# A nanobody against a Mailhella response regulator

The nanobody studied here covers a largely nonpolar surface of a response regulator from Mailhella, where leucine, isoleucine and methionine side chains from helices and loops lie beside exposed backbone and a few charged groups.

Target sequence: MEALVITPRPDFWDALRPAFAAHEASLRCVPTLEEGYALLRTSRFDLALLDLDVDTDALRKAAIGVLSINAMVNMASVCGMGEEKFHSAMEGLGLIMDLPRTPDEADIGRLLEALRVIMG

Starting nanobody: QVQLVESGGGLVQPGGSLRLSCAASGFTSSNYRMAWFRQAPGKEREGVSWLFSVVDLTTYVDSVKDRFTISRHNANNTVYLQMNMLKPEDTAIYYCAAGSRTYSGNGANRVDYWGQGTQVTVSS

Folding the sequences together gives this model.
Amino acid sequence: MEALVITPRPDFWDALRPAFAAHEASLRCVPTLEEGYALLRTSRFDLALLDLDVDTDALRKAAIGVLSINAMVNMASVCGMGEEKFHSAMEGLGLIMDLPRTPDEADIGRLLEALRVIMG
Amino acid sequence: QVQLVESGGGLVQPGGSLRLSCAASGFTSSNYRMAWFRQAPGKEREGVSWLFSVVDLTTYVDSVKDRFTISRHNANNTVYLQMNMLKPEDTAIYYCAAGSRTYSGNGANRVDYWGQGTQVTVSS
């Protein structure tokens, strides 16, 4: 499994590499949405993590952009918006989960286990 | 008893057009994600076009962008794929697919129902 992480804080995600590796997953960080889109056009990823510091409208547009490039890639957000707000704000885009703003190893485990079930 | 029934396939010359239809029965959810997939001889089945009805998003694999158009007709629960400027490499069995949402939201690549397929052959 390979994850694309679009994030302004790559050092934070680098610290979580052992948690990804424990689930046989790797990650590749890029600092901007445009760089993320460029990689999605040229490389295969099973997951796109949208660690963006933006409002929900901008996050929806970012997710739509990912789907416009590859509708088969799975997505998750990192906003800590809670179940009710996440469902209402991101309906119809097929995001699998919204993580807390500062996810820990258990959060990564939940995400990657959910992704593995979806991928079968 | 969900069913997806494709029609409209056939033999066409390069540069020609075909319109595929996918009649859906046994469900009427506006939240279904509809898609067309295709499988060329000796190749894996690949996604071609997707319709995310809730957000009114249509998307396409690069090789068919600007040539194919996916659409939905609300009154008869039918999804279409308009295929223009057809090329020999578009030759494949084309499948209609439906992905439902669960309460917890599933990934974009989940397909719950497949049609039987319709053959499209592009040959000079």
């Amino acid at each position: 499994m390979e994850a694309l992480v679009i994030t302004p804080r790559p050092d934070f995600w680098d610290a979580l590499r052992p948690a990804f590796a424990a689930h046989e997953a790797s990650l590749r960080c890029v600092p901007t949405l445009e760089e993320g889109y460029a990689l999605l056009r040229t490389s295969r990823f099973d997951l796109a993590l949208l660690d963006l510091d933006v409002d929900t409208d901008a996050l929806r547009k970012a997710a739509i952009g990912v789907l416009s490039i590859n509708a088969m890639v799975n997505m998750a957000s990192v906003c800590g918006m809670g179940e009710e707000k996440f469902h209402s704000a991101m309906e119809g885009l097929g995001l699998i989960m919204d993580l807390p703003r500062t996810p820990d190893e258990a959060d990564i485990g939940r995400l990657l286990e959910a992704l593995r079930v979806i991928m079968g | 008893q969900v069913q997806l029934v494709e029609s409209g396939g056939g033999l066409v010359q390069p540069g020609g057009s075909l319109r595929l239809s996918c009649a859906a029965s046994g469900f009427t959810s506006s939240n279904y994600r509809m898609a067309w997939f295709r499988q060329a001889p000796g190749k894996e089945r690949e996604g071609v076009s997707w319709l995310f009805s809730v957000v009114d998003l249509t998307t396409y694999v690069d090789s068919v962008k600007d040539r194919f158009t996916i659409s939905r007709h609300n009154a008869n629960n039918t999804v279409y794929l308009q295929m223009n400027m057809l090329k020999p490499e578009d030759t494949a069995i084309y499948y209609c697919a439906a992905g439902s949402r669960t309460y917890s939201g599933n990934g974009a690549n989940r397909v719950d129902y497949w049609g039987q397929g319709t053959q499209v052959t592009v040959s000079s």

Residues are numbered sequentially along each chain, not by an antibody scheme. Every structure and every gain, loss or tie described below is calculated, not measured.

Initially, CDR2 supplies most of the interface. Its Trp50, Phe52, Val54, Val55 and Leu57 lie against the target's Ile64, Leu67, Ala71, Met72 and Glu91 to Leu93, while its Thr59 hydrogen-bonds to the backbone of target Ser68. Framework Phe37 and CDR3 Asn109 also meet target Met72. Each design modifies the running best and is compared with it.

## V55T/R101K

With V55T/R101K, predicted binding is much weaker, and no reliable pose emerges. Val55 rests on the target's Leu93, whereas CDR3 Arg101 only grazes target His87, Glu91 and Gly92. Threonine puts a hydroxyl in place of a methyl group, which may suit the leucine poorly, though the two effects cannot be separated.

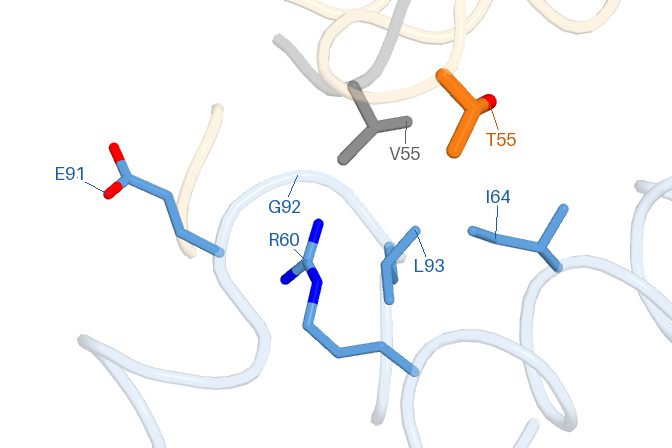
V55T, with the old side chain in gray, the new in orange, and target residues including Ile64 and Leu93 in blue. Dashes in these pictures mark polar contacts in a single prediction; the description keeps to bonds found in a majority of the models.

## V55H/G107I

V55H/G107I is expected to reduce affinity sharply and leaves the binding geometry uncertain. Histidine brings a polar ring to the contact with target Leu93. Isoleucine adds bulk where CDR3 Gly107 skims the target's Asn74, Gly94, Ile96 and Ile118, perhaps with no room to spare.

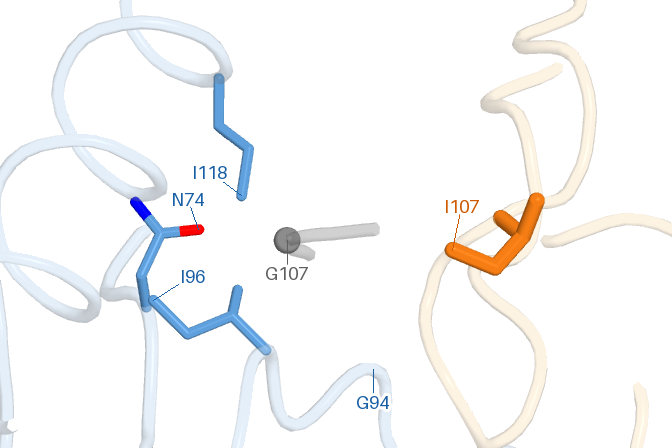
G107I, laid onto the earlier pose, near target Asn74, Gly94, Ile96 and Ile118.

## S53L/S100P

The S53L/S100P design is expected to bind about as well as the starting nanobody, which remains the running best. Neither CDR2 position 53 nor CDR3 position 100 touches the target consistently, before or after.

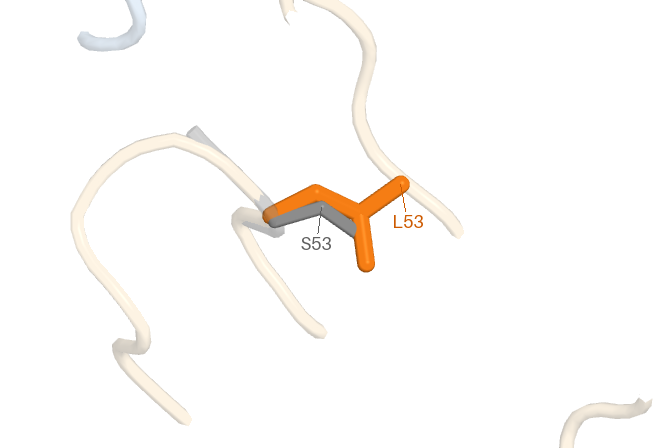
S53L, with no target residue near enough to be drawn.

## L57I/N109D

L57I/N109D is expected to give a far weaker binder, which cannot be placed with confidence. Leu57 lies against the target's Ile64 and Leu67, and moving its branch point may spoil that fit. Aspartate, meanwhile, introduces charge where Asn109 meets nonpolar target Met72.

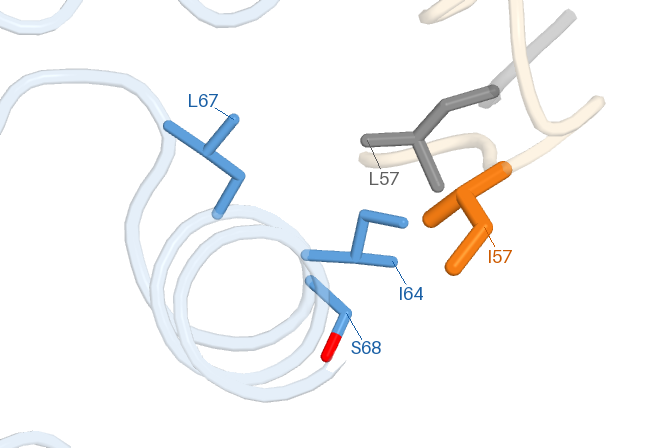
L57I beside target Ile64, Leu67 and Ser68.

## F52W/G107S

Predicted binding falls steeply with F52W/G107S, and the pose becomes unreliable. Phe52 covers the target's Leu67 and Ala71, where a larger indole may not fit. Serine may also crowd or stiffen the loop at Gly107.

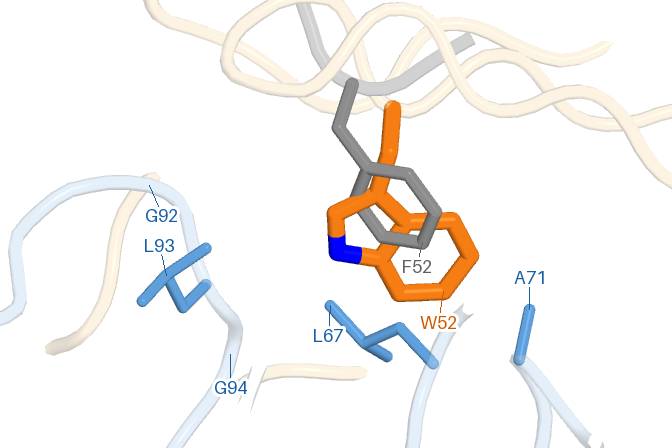
F52W with target Leu67, Ala71 and Gly92 to Gly94.

## R101Y/A108L

R101Y/A108L is expected to reduce affinity, again without a dependable pose. Both original CDR3 residues touch the target lightly, Arg101 around Glu91 and Ala108 around Ala71 and Gly94. Losing a positive charge near the glutamate or forcing leucine into a small space could be responsible.

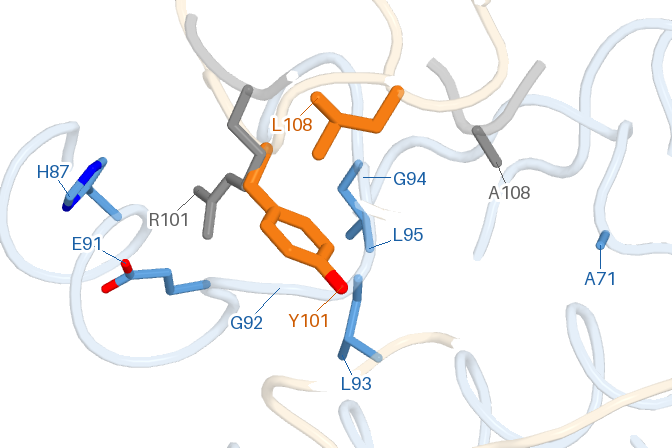
A108L and R101Y near target Ala71, His87 and Glu91 to Leu95.

## S100R/S104P

S100R/S104P is expected to enhance affinity greatly and becomes the running best. Ser104 only brushes target Ile96, but proline sits against both Ile96 and Ile118. The pose shifts: the binder's Asn109 leaves Met72 to hydrogen-bond with the Ile118 backbone, its Asn106 bonds to the Ala71 backbone, and its Arg110 leans on Ile118.

Arg100 makes no lasting contact, so proline is the likelier cause, although it is not tested alone. Its ring offers nonpolar surface to the isoleucines and may also hold CDR3 in a suitable shape.

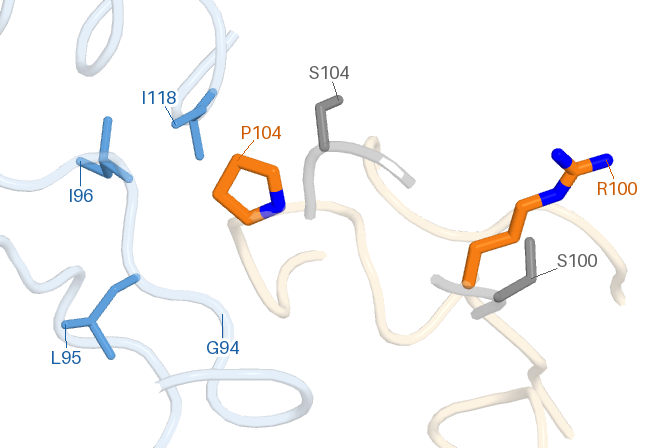
S104P and S100R, with the old binder laid onto the new pose, and target Gly94, Leu95, Ile96 and Ile118.

## R101K/Y103R

Predicted binding is stronger with R101K/Y103R, and both substitutions are carried forward. Arg101, by now salt-bridged to target Glu91, gives way to a lysine that lies against the same residue. Tyr103 grazes target Gly94, while Arg103 has no persistent partner. These contacts do not explain the gain.

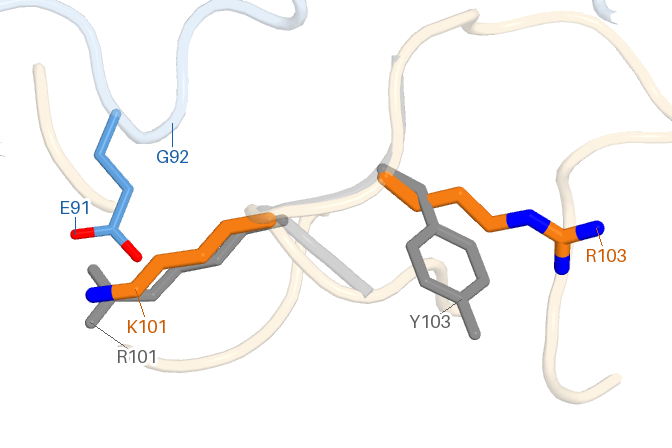
R101K and Y103R near target Glu91 and Gly92.

## P104K/R110K

P104K/R110K is expected to be a much weaker binder. Lys104 abandons the target's isoleucines for a salt bridge with Glu83 and a hydrogen bond to His87, and Lys110 fails to keep arginine's contact with Ile118. In the shifted pose, the binder's Thr59 and Asn106 lose their bonds to target backbone. The new polar contacts apparently cannot compensate.

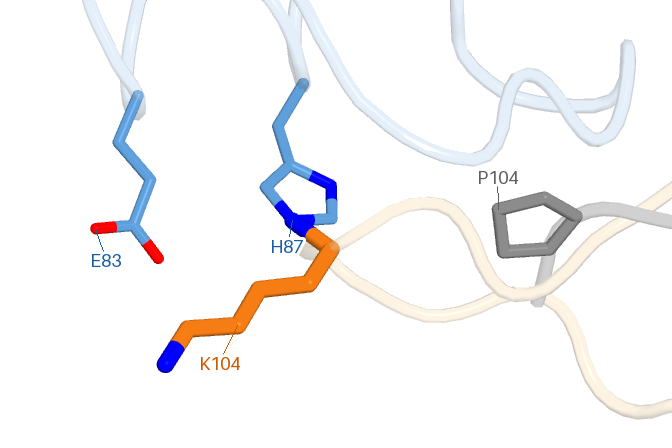
P104K, with the old binder laid onto the new pose, beside target Glu83 and His87.

## V55Q/P104W

For V55Q/P104W, predicted binding is far weaker and no pose is trustworthy. Glutamine places a polar amide where Val55 now meets target Ile64 as well as Leu93. Tryptophan is hydrophobic but may be too large for proline's place against target Ile96 and Ile118.

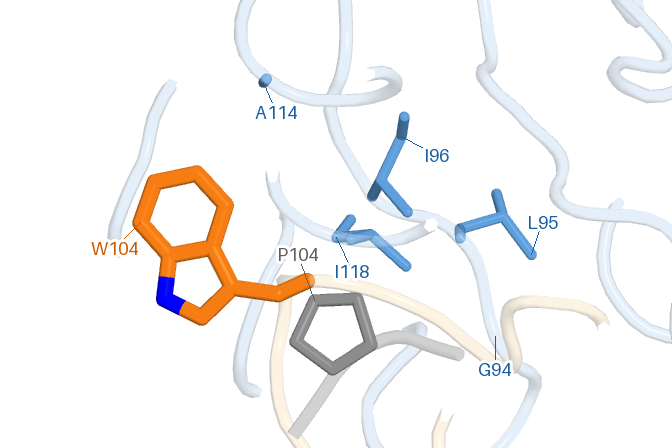
P104W among target Leu95, Ile96, Ala114 and Ile118.

## R100P/K101R/R103Y/P104S

R100P/K101R/R103Y/P104S is expected to reduce affinity substantially. Ser104 moves from the target's isoleucines to Phe86, residue 101 loses target Glu91, and Thr59 loses its backbone bonds as the pose shifts. Positions 100 and 103 stay free of regular contact. Because the last three substitutions restore starting residues, the result supports the value of the earlier gains without isolating any one.

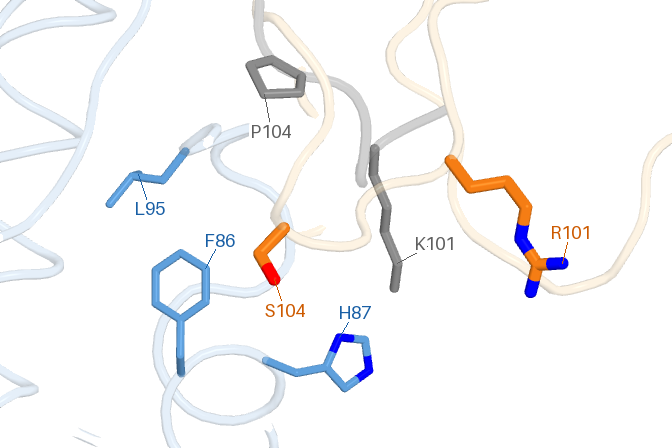
P104S and K101R, with the old binder laid onto the new pose, near target Phe86, His87 and Leu95.

## V55T/G107A

V55T/G107A makes predicted binding much weaker. Thr55 only skims the target's Arg60 and Leu93, giving up valine's packing on Ile64 and Leu93. Ala107 loses glycine's faint contact with target Met72, and the shifted pose separates Lys101 from target Glu91. Even these small changes may disturb a close fit.

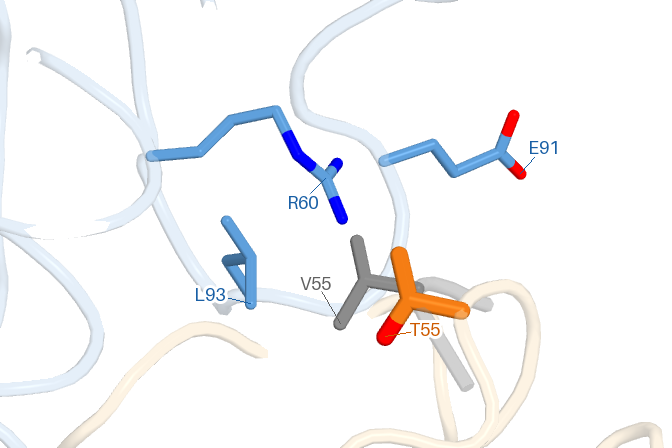
V55T, with the old binder laid onto the new pose, near target Arg60, Glu91 and Leu93.

## S29F/G99I/R100P/T102S

S29F/G99I/R100P/T102S is expected to be a stronger binder and takes over as the running best. None of the new residues, Phe29 in CDR1 or the others in CDR3, contacts the target steadily, and Ser102 gives up threonine's contact with target Glu91. Pro104, however, now reaches target Leu95 too, suggesting an indirect effect on loop shape.

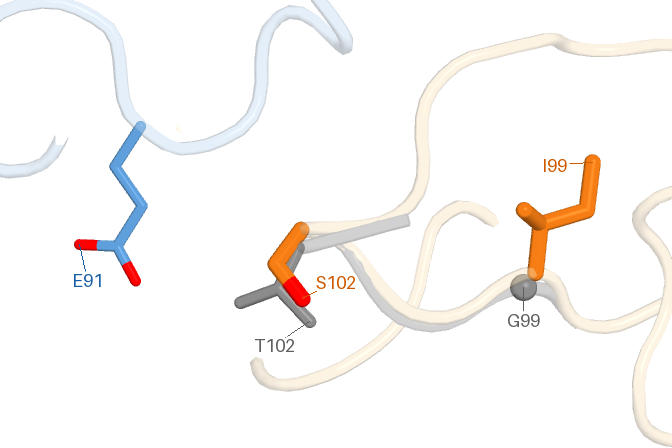
T102S and G99I, with target Glu91.

## P104V/N106K

P104V/N106K is expected to reduce affinity markedly. Valine retains proline's target partners, and Lys106 keeps the bond to the target's Ala71 backbone while adding one to Val73. Despite these and other new contacts, the binder's Asn109 and Arg110 release Ile118, and its Thr59 releases Ser68. Local packing seems insufficient when the surrounding anchors slip.

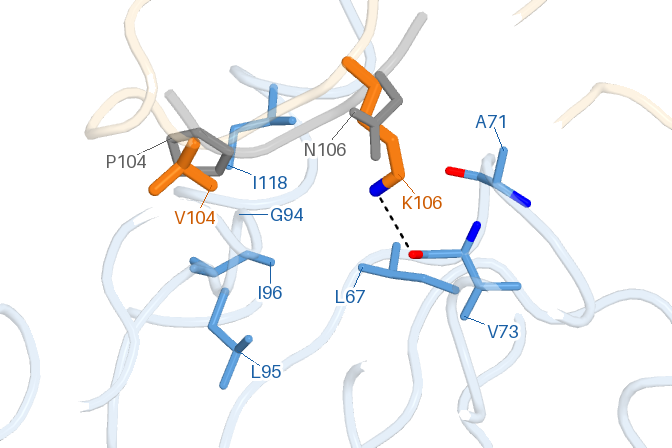
P104V and N106K with target Ala71, Val73, Leu95, Ile96 and Ile118.

## K101G/N109R

With K101G/N109R, predicted binding is much weaker. Gly101 trades lysine's packing and salt bridge with target Glu91 for a backbone bond to Gly94. Arg109, perhaps too long, loses asparagine's bond to the target's Ile118 backbone. The pose shifts, and although the binder's Arg33 gains hydrogen bonds, its Val55 leaves Ile64 and its Pro104 leaves Leu95.

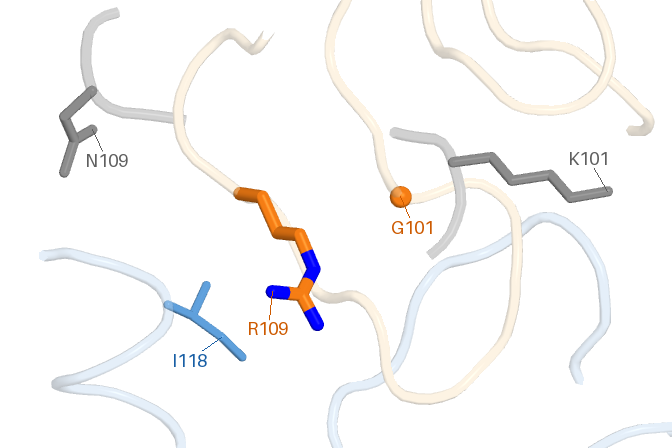
N109R and K101G, with the old binder laid onto the new pose, and target Ile118.

## L57Q/K101E/N106S/N109D

L57Q/K101E/N106S/N109D is expected to be a far weaker binder, with no credible pose. Gln57 brings polarity to the target's Ile64 and Leu67, and Glu101 would face the like charge of target Glu91. Ser106 may be too short for asparagine's backbone bond, and Asp109 lacks a side-chain hydrogen-bond donor. Any of these could contribute.

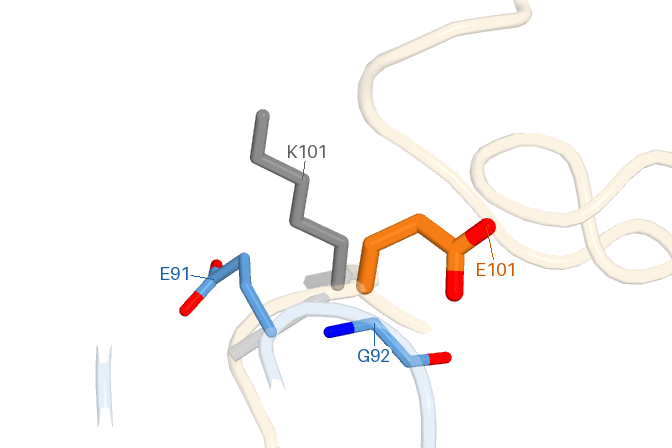
K101E beside target Glu91 and Gly92.

## S29F/G99I/S100P/R101K/T102S/Y103R/S104P

The best design overall carries these substitutions relative to the start. Its predicted binding is far stronger, and its interface is modelled with confidence.

Final nanobody: QVQLVESGGGLVQPGGSLRLSCAASGFTFSNYRMAWFRQAPGKEREGVSWLFSVVDLTTYVDSVKDRFTISRHNANNTVYLQMNMLKPEDTAIYYCAAIPKSRPGNGANRVDYWGQGTQVTVSS

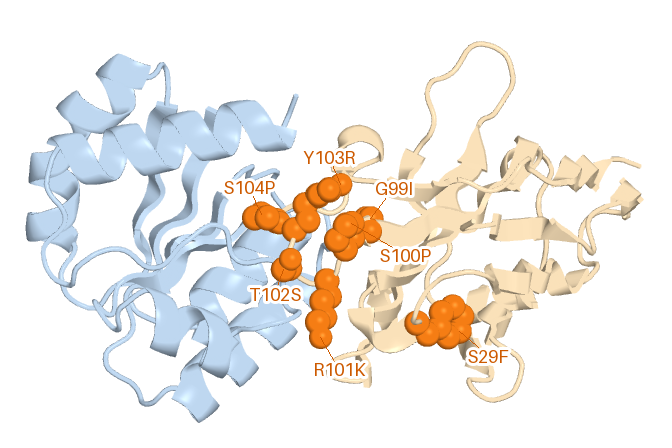
The whole final complex, with the target in pale blue, the binder in pale orange and side chains that differ from the start as orange spheres.

## What this target wants from a binder

The predictions favor an intact, mostly hydrophobic CDR2: Trp50 on the target's Ala71 and Met72, Phe52 on Leu67, Val54 on Gly92, Val55 on Ile64 and Leu93, and Leu57 on Ile64 and Leu67. Thr59 adds hydrogen bonds to the target's backbone at Leu67 and Ser68.

In CDR3, they favor compact, rigid Pro104 against target Leu95, Ile96 and Ile118, and positively charged Lys101 at target Glu91. The neutral amides of Asn106 and Asn109 suit the exposed backbone of Ala71 and Ile118, while Arg110 rests against the latter.

Since substitutions are always tested in combination, the cautions are inferences. The predictions disfavor polar residues at binder positions 55 and 57, extra bulk at 52, 107 and 108, charge at 109, removal of the positive charge at 101, and replacement of Pro104. Positions without steady target contact, such as 53 and 100, appear more open to change.